The target, small ribosomal subunit protein bS6 from Mycobacterium tuberculosis: MRPYEIMVILDPTLDERTVAPSLETFLNVVRKDGGKVEKVDIWGKRRLAYEIAKHAEGIYVVIDVKAAPATVSELDRQLSLNESVLRTKVMRTDKH

The starting antibody Fv: VH: QITLKESGPTLVKPTQTLTLTCTFSGFSLSTSGVDVSWIRQPPGKALEWLASIFRDDRKSYNPSLKSRLTVTKDTSKNQVVLTMTNMDPVDTATYYCARMEYGRFAYWGQGTLVTVSS VL: DIQMTQSPSSLSTSVGDRVTITCRASQDILFELAWYQQKPGKAPKLLIYDASNLQSGVASRFSGSGSGTDFTFTISSLQPEDVATYFCQQVYNNPITFGQGTKLEIK

The predicted pose of the binder on its target:
Amino acid sequence: MRPYEIMVILDPTLDERTVAPSLETFLNVVRKDGGKVEKVDIWGKRRLAYEIAKHAEGIYVVIDVKAAPATVSELDRQLSLNESVLRTKVMRTDKH
Amino acid sequence: QITLKESGPTLVKPTQTLTLTCTFSGFSLSTSGVDVSWIRQPPGKALEWLASIFRDDRKSYNPSLKSRLTVTKDTSKNQVVLTMTNMDPVDTATYYCARMEYGRFAYWGQGTLVTVSS
Amino acid sequence: DIQMTQSPSSLSTSVGDRVTITCRASQDILFELAWYQQKPGKAPKLLIYDASNLQSGVASRFSGSGSGTDFTFTISSLQPEDVATYFCQQVYNNPITFGQGTKLEIK
Repeated sequence: MRPYEIMVILDPTLDERTVAPSLETFLNVVRKDGGKVEKVDIWGKRRLAYEIAKHAEGIYVVIDVKAAPATVSELDRQLSLNESVLRTKVMRTDKH
Repeated sequence: QITLKESGPTLVKPTQTLTLTCTFSGFSLSTSGVDVSWIRQPPGKALEWLASIFRDDRKSYNPSLKSRLTVTKDTSKNQVVLTMTNMDPVDTATYYCARMEYGRFAYWGQGTLVTVSS
Repeated sequence: DIQMTQSPSSLSTSVGDRVTITCRASQDILFELAWYQQKPGKAPKLLIYDASNLQSGVASRFSGSGSGTDFTFTISSLQPEDVATYFCQQVYNNPITFGQGTKLEIK
């Protein structure tokens, strides 16, 4: 079990009310493997200084989990395949 | 291999308009898309982003310079053009064009030094 | 605008030493930060993107870490060819902004 921070940038055309429900399927991967979802922080829609798939905006979500490395890799893989997910970044938050 | 090259005057008098051209090789603007930024560096100072032009022709400008900047694309000549009005000696810098991907720059031109003096 | 402040402004050290350079953003930029190397008379070279991702073709002795406001760039074992100025860059908000640079020299 290690702490991870996962940033997800979502399609800006999504209704913000549906963001948390749409992520639950993915977050259940963590829970089923014995991990814990510590926090889901929805930062909301933001204008980008660049474009992703011709979008100049994106919905930013930051997720804190404690999980096995393999569980986080599978979560990242599933997120990356979803059409509503524009970008992901996985970071371990324990030092070095 | 994609390369970029800046061209234009190296000496400009105060109040004149600067026009710089970024020419692409190894890539066609007419058949493929690329996002391009103009970035300058005054001697011994930090880089300063000026403007970006995206493959869908959307443009973005540094707010502090927006009234003086215009960026355009000429796909027939495989070029991106920057125009900066009312040049002043403080605008003396090396001017770069660079290909942008997710807001970062892996491909740069060699840069062209533009000196603004009487 | 987001200000990027680097520390130190210059550094002189020996071949084989570990080098650490920091970059602080004036507000939270998550991990939307890049590191560049620039040699005199040359354009910058991208080394690290998204705070910690090594650009293709860049030596593995270069690394980056951090998120939020505090970021670190590391050269694990300094080589003679690493003499250059190093810059951080944020892309979280327009305008895109760069750090003032850290000049790295060999004793």

The site on bS6 combined a sheet surface, carrying M7, W43, R46, Y60, R87, K89 and M91, with a loop containing A49, Y50, E51 and I52. VL covered the sheet and reached the loop, while VH mainly met the loop. Antibody residues are marked VH or VL and numbered sequentially along each chain. All structures and effects described here were computed, and none was confirmed by experiment.

## Round 1: VL N94→S

For VL N94→S, in CDR-L3, we'd expect far weaker binding than for the running best, here the starting design. The asparagine had rested against target A49. With serine, the antibody could not be placed reliably, so the cause remained unclear. The swap was dropped.

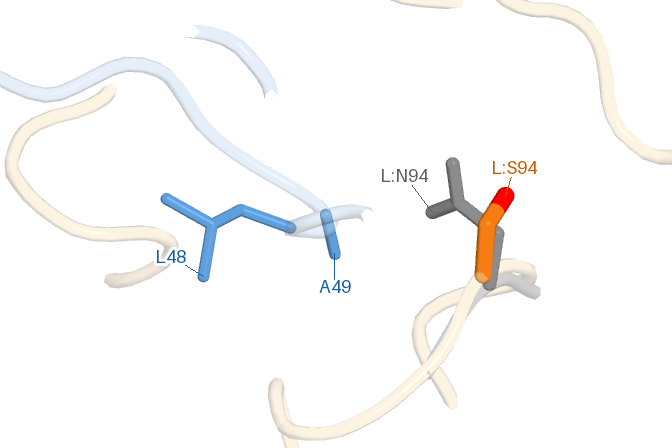
VL N94→S, with the old side chain gray, the new one orange and target L48 and A49 blue. Each close-up shows one of several predicted models, with close polar atoms joined by dashes; the text counts only contacts that most of the models share.

## Round 2: VL N94→F

With VL N94→F, the predicted grip on the target loosened sharply. A rigid ring may have been too bulky for the asparagine's place beside target A49, although no dependable structure emerged to show this. Asparagine stayed.

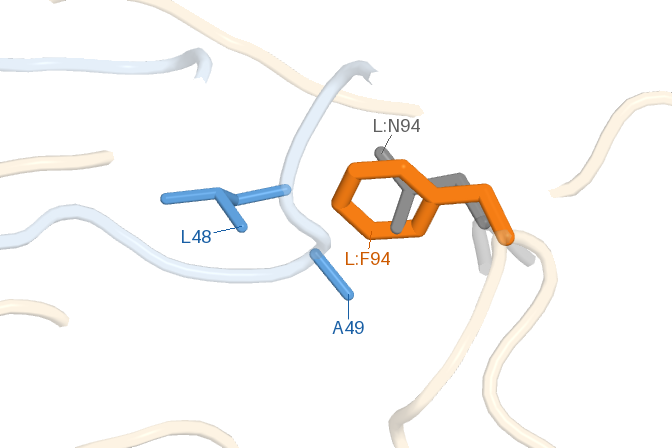
VL N94→F beside target L48 and A49.

## Round 3: VH D56→N

In the VH D56→N variant, modelled recognition was about equal to the running best's. This CDR-H2 aspartate had sat near the similarly negative target E51, and the neutral amide replaced that repulsion with a hydrogen bond. The better local chemistry brought no clear gain, and the swap was not kept.

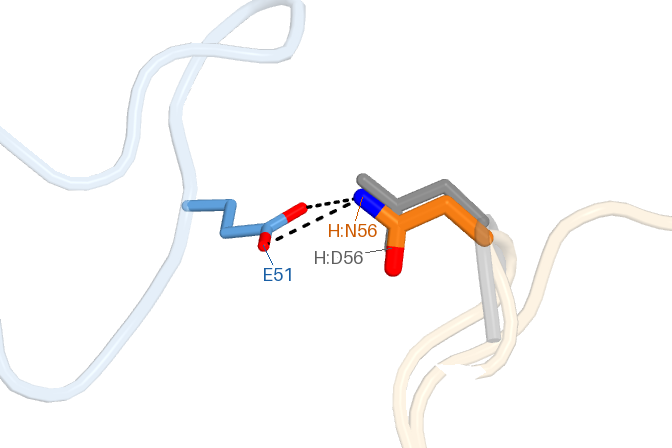
VH D56→N beside target E51.

## Round 4: VH R58→Y

For VH R58→Y, also in CDR-H2, binding was expected to be far weaker than the running best's. Arginine had lain against target E51 and formed a salt bridge with it, despite the positive target R47 nearby. Tyrosine removed the charge and added a broad ring, but without a reliable complex those effects could not be separated. Arginine stayed.

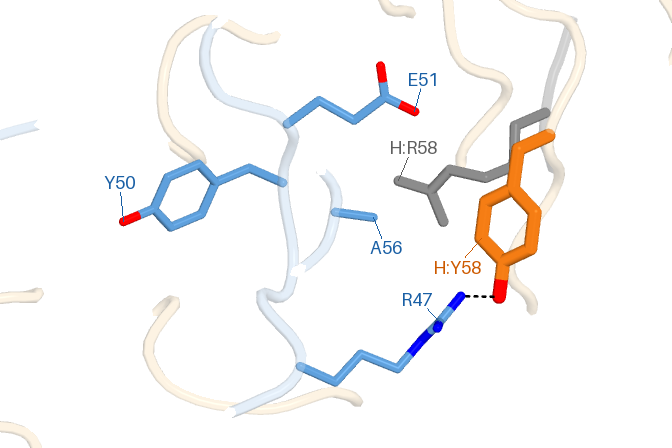
VH R58→Y with target R47, Y50, E51 and A56.

## Round 5: VL F31→V

The CDR-L1 swap VL F31→V greatly loosened the computed grip and was discarded. Phenylalanine had covered target M7, K89 and M91, whose long side chains suit an aromatic face. Valine was plausibly too short to span them, though its binding geometry was uncertain.

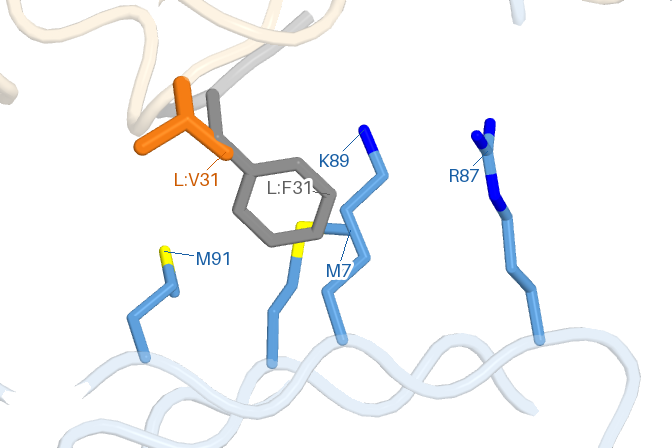
VL F31→V with target M7, R87, K89 and M91.

## Round 6: VH R58→I

With VH R58→I, predicted recognition roughly matched that of the running best, which stayed in place. Isoleucine only grazed target R47 and E51, giving up both the repulsion and the salt bridge, while VL S65 gained contact with target H96. The bridge thus seemed dispensable, suggesting that tyrosine's problem had been its shape.

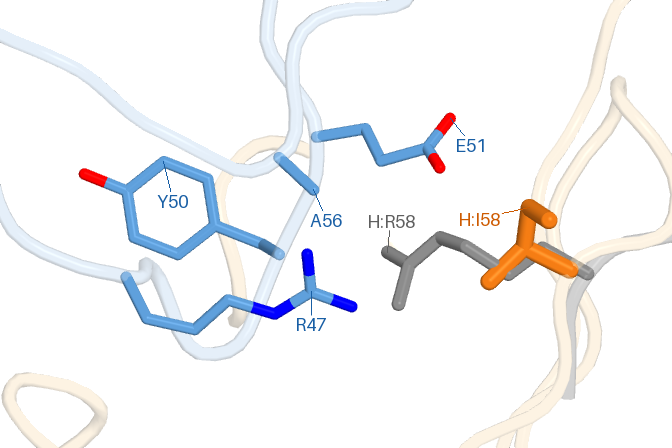
VH R58→I with target R47, Y50, E51 and A56.

## Round 7: VL Y92→K

For VL Y92→K, in CDR-L3, predicted binding was probably weaker than the running best's. Tyrosine had leaned on target W43 and R46 and hydrogen-bonded to R46. Lysine touched target Y60 instead and put a positive charge near R46, a likely penalty. VL F31 also shifted from target M7 to E5. The swap was set aside.

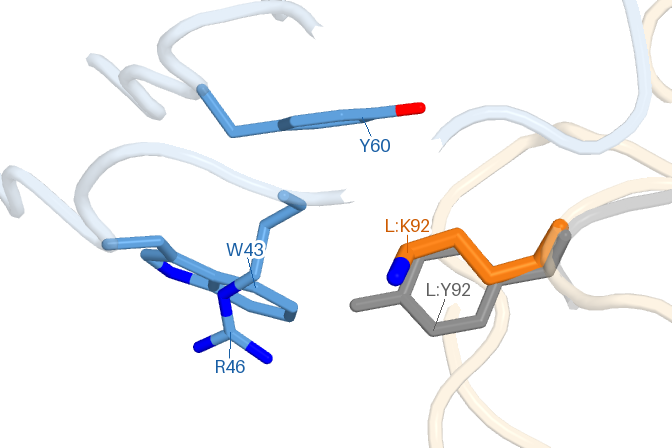
VL Y92→K with target W43, R46 and Y60.

## Round 8: VL Y92→A

With VL Y92→A, the modelled grip loosened drastically, and tyrosine stayed. No trustworthy arrangement of the complex emerged, but a methyl group could hardly replace a ring against target W43 and R46. Together with the lysine result, this suggested a need for aromatic bulk.

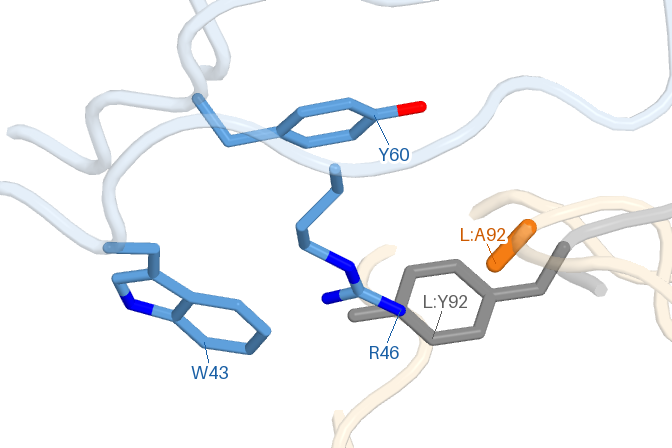
VL Y92→A with target W43, R46 and Y60.

## Round 9: VL S52→D

In the VL S52→D variant, predicted recognition was greatly improved over the running best. This CDR-L2 serine had hydrogen-bonded to target K89. Aspartate formed a salt bridge there and also touched target M91, while VH R58 gained contact with target A56. Pairing the lysine with a full negative charge likely drove the gain. The variant became the running best.

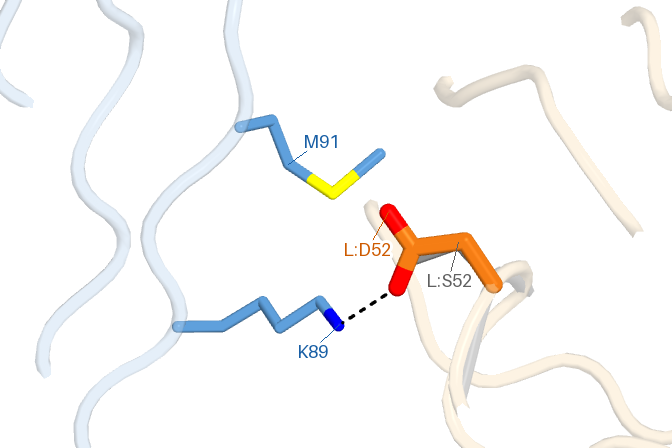
VL S52→D with target K89 and M91.

## Round 10: VL L30→F

For VL L30→F, in CDR-L1, we'd expect binding on par with the running best's. Leucine already nestled among target M7, W43, Y60 and V62, and phenylalanine additionally reached I9. Elsewhere, VL E32 gained packing against target Y60, but VH R58 lost it against A56 and VL D50 against K89. These changes may have cancelled out, and leucine stayed.

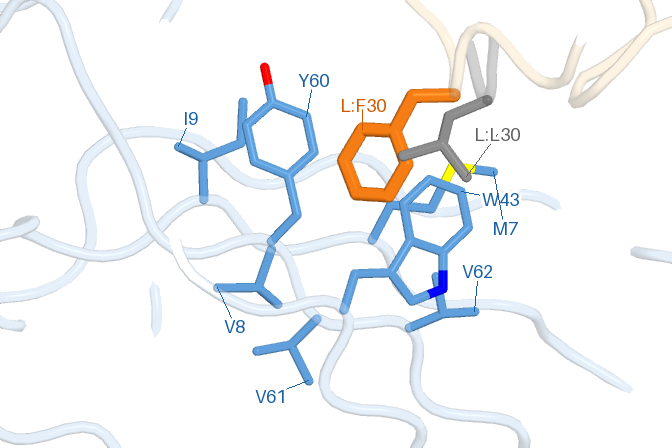
VL L30→F with target M7, I9, W43, Y60 and V62.

## Round 11: VL N94→F

Tried again with VL D52 present, VL N94→F left the predicted grip much looser and was rejected. The ring scarcely met target A49, and packing was lost between VH R58 and target A56, VH M100 and target Y50, and VL D50 and target K89. Such scattered losses suggested that the ring disturbed how the whole antibody sat.

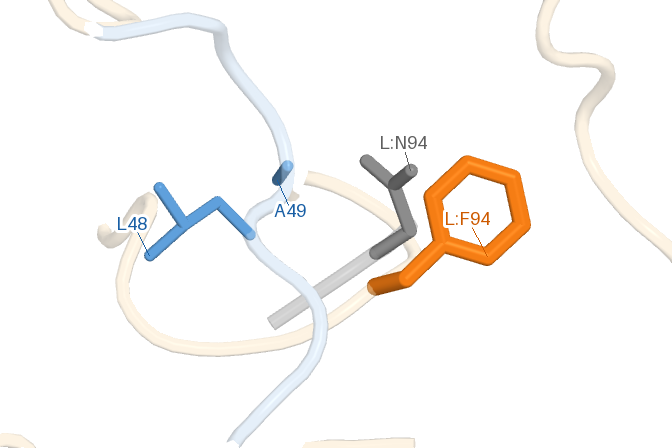
VL N94→F with target L48 and A49.

## Round 12: VL Y92→F

With VL Y92→F, computed recognition improved, giving a new running best. The ring still lay against target W43 and R46, and the backbone hydrogen bond to R46 survived. The other hydrogen bond to R46 and the contact with target Y60 disappeared. These losses did not explain the gain, though the hydroxyl may have cost more to bury than it repaid.

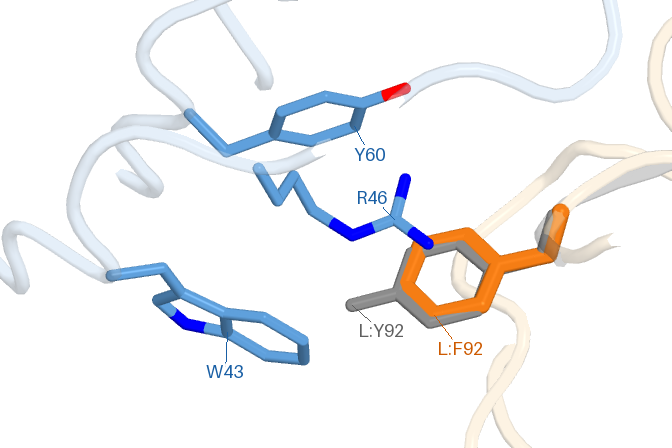
VL Y92→F with target W43, R46 and Y60.

## Round 13: VL N94→T

For VL N94→T, expected binding was level with the running best's. Threonine only brushed target A49, and VL L30 lost contact with target M7. Close packing on A49 apparently was not essential in this background. The swap was not carried forward.

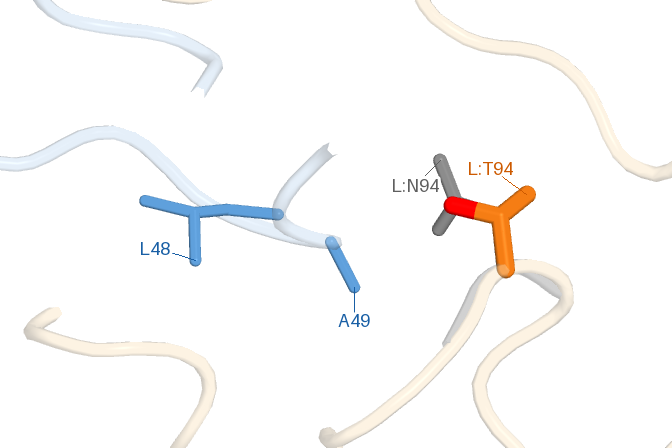
VL N94→T beside target L48 and A49.

## Round 14: VH Y102→F

With VH Y102→F, in CDR-H3, the modelled grip neither tightened nor loosened appreciably. The ring stayed on target Y50 and I52 but left R87, which gained a salt bridge to VL E32. VL F31 reached target E5, and VL F92 lost its backbone hydrogen bond to target R46. The hydroxyl seemed optional, but tyrosine was retained.

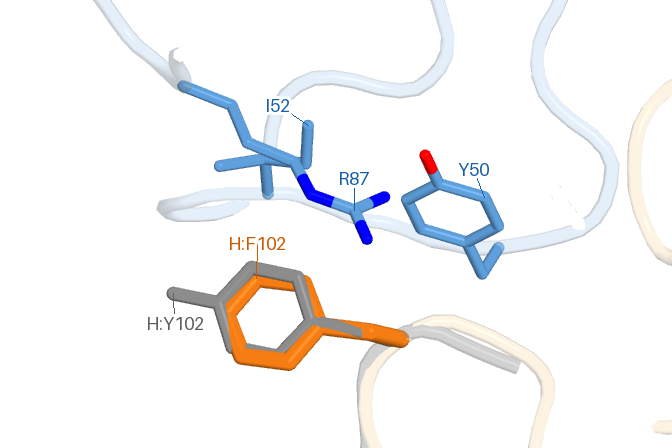
VH Y102→F with target Y50, I52 and R87.

## Round 15: VL N94→I

In the VL N94→I variant, predicted recognition was about equal to the running best's. Isoleucine kept contact with target A49, joined by VL I96. VH R58 traded packing on target E51 for a hydrogen bond to the backbone of target K54, and VL E32 bridged to target R87. A branched hydrophobic residue was evidently tolerated, but it was not adopted.

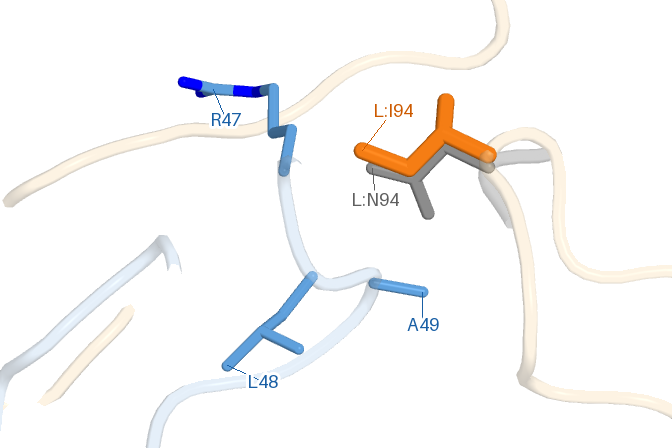
VL N94→I with target R47, L48 and A49.

## Round 16: VL V91→M

For VL V91→M, in CDR-L3, we'd expect stronger binding than the running best's. Both side chains touched target Y50, but the longer, flexible methionine may have fitted its ring better. The salt bridge from VL E32 to target R87 also appeared, although it had done so in the previous two rounds without a net gain. This variant became the running best.

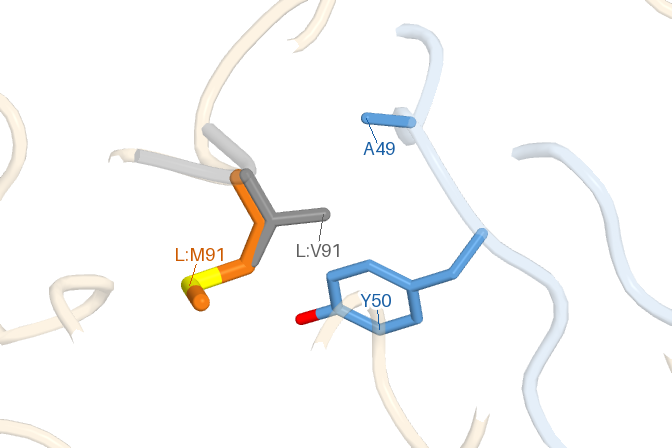
VL V91→M with target A49 and Y50.

## Round 17: VL D28→V

The CDR-L1 swap VL D28→V left the computed grip essentially unchanged and was not kept. Valine rested on target W43 as aspartate had, suggesting that charge mattered little here. VL F31 exchanged target R87 for E5 and M91, and VL E32 lost its salt bridge to R87.

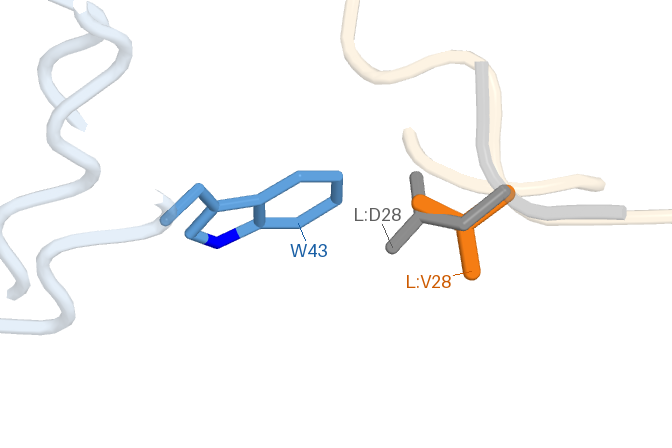
VL D28→V beside target W43.

## Round 18: VL N94→A

With VL N94→A, modelled recognition was comparable to the running best's, and asparagine stayed. Alanine still reached target A49, though VL D50 lost packing on target K89 and VL F92 its backbone hydrogen bond to target R46. Small size alone therefore could not explain the serine result, which came from a different background.

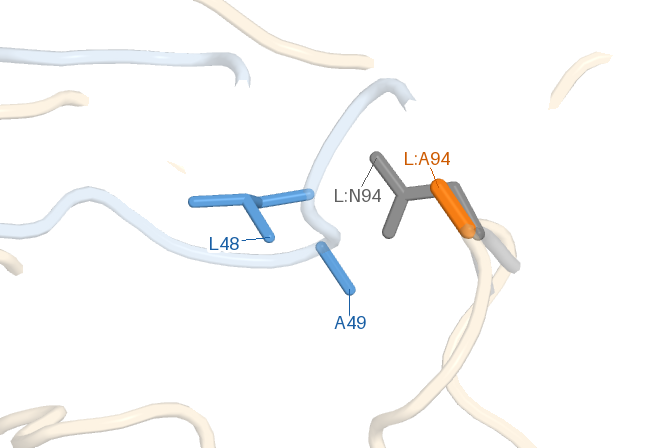
VL N94→A beside target L48 and A49.

## The resulting design

The overall best combined VL S52→D, Y92→F and V91→M, and was predicted to bind far better than the start, with a confidently modelled interface.

Its sequence: VH: QITLKESGPTLVKPTQTLTLTCTFSGFSLSTSGVDVSWIRQPPGKALEWLASIFRDDRKSYNPSLKSRLTVTKDTSKNQVVLTMTNMDPVDTATYYCARMEYGRFAYWGQGTLVTVSS VL: DIQMTQSPSSLSTSVGDRVTITCRASQDILFELAWYQQKPGKAPKLLIYDADNLQSGVASRFSGSGSGTDFTFTISSLQPEDVATYFCQQMFNNPITFGQGTKLEIK

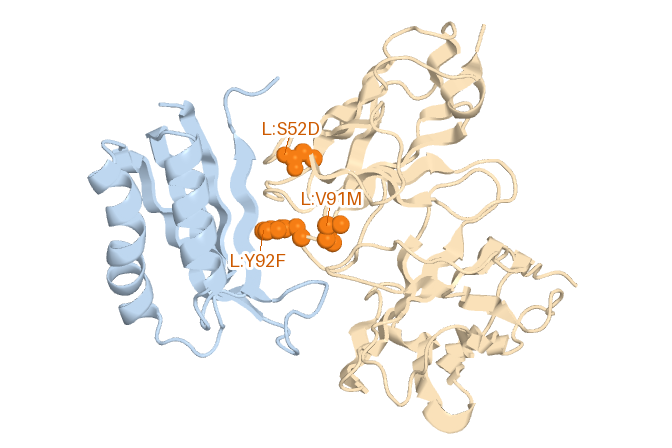
The whole complex, with the target pale blue, the antibody pale orange and the side chains of VL D52, M91 and F92 as orange spheres.

On the target's sheet, the predictions favored acidic partners for the basic residues: aspartate at VL 52 for K89, alongside the untested VL E32 and D50 near R87. They also favored rings at VL 31, over target M7 and K89, and at VL 92, against target W43 and R46, where phenylalanine outdid tyrosine. Leucine sufficed at VL 30.

On the target's loop, they favored methionine at VL 91 against Y50, which was also flanked by VH F54, VH M100 and either tyrosine or phenylalanine at VH 102. VL 28 and VH 56 each tolerated losing their charge, VH 58 accepted isoleucine, and VL 94 accepted alanine, threonine or isoleucine. The predictions argued against valine at VL 31, alanine and probably lysine at VL 92, tyrosine at VH 58, and phenylalanine at VL 94, as well as serine there in the starting background.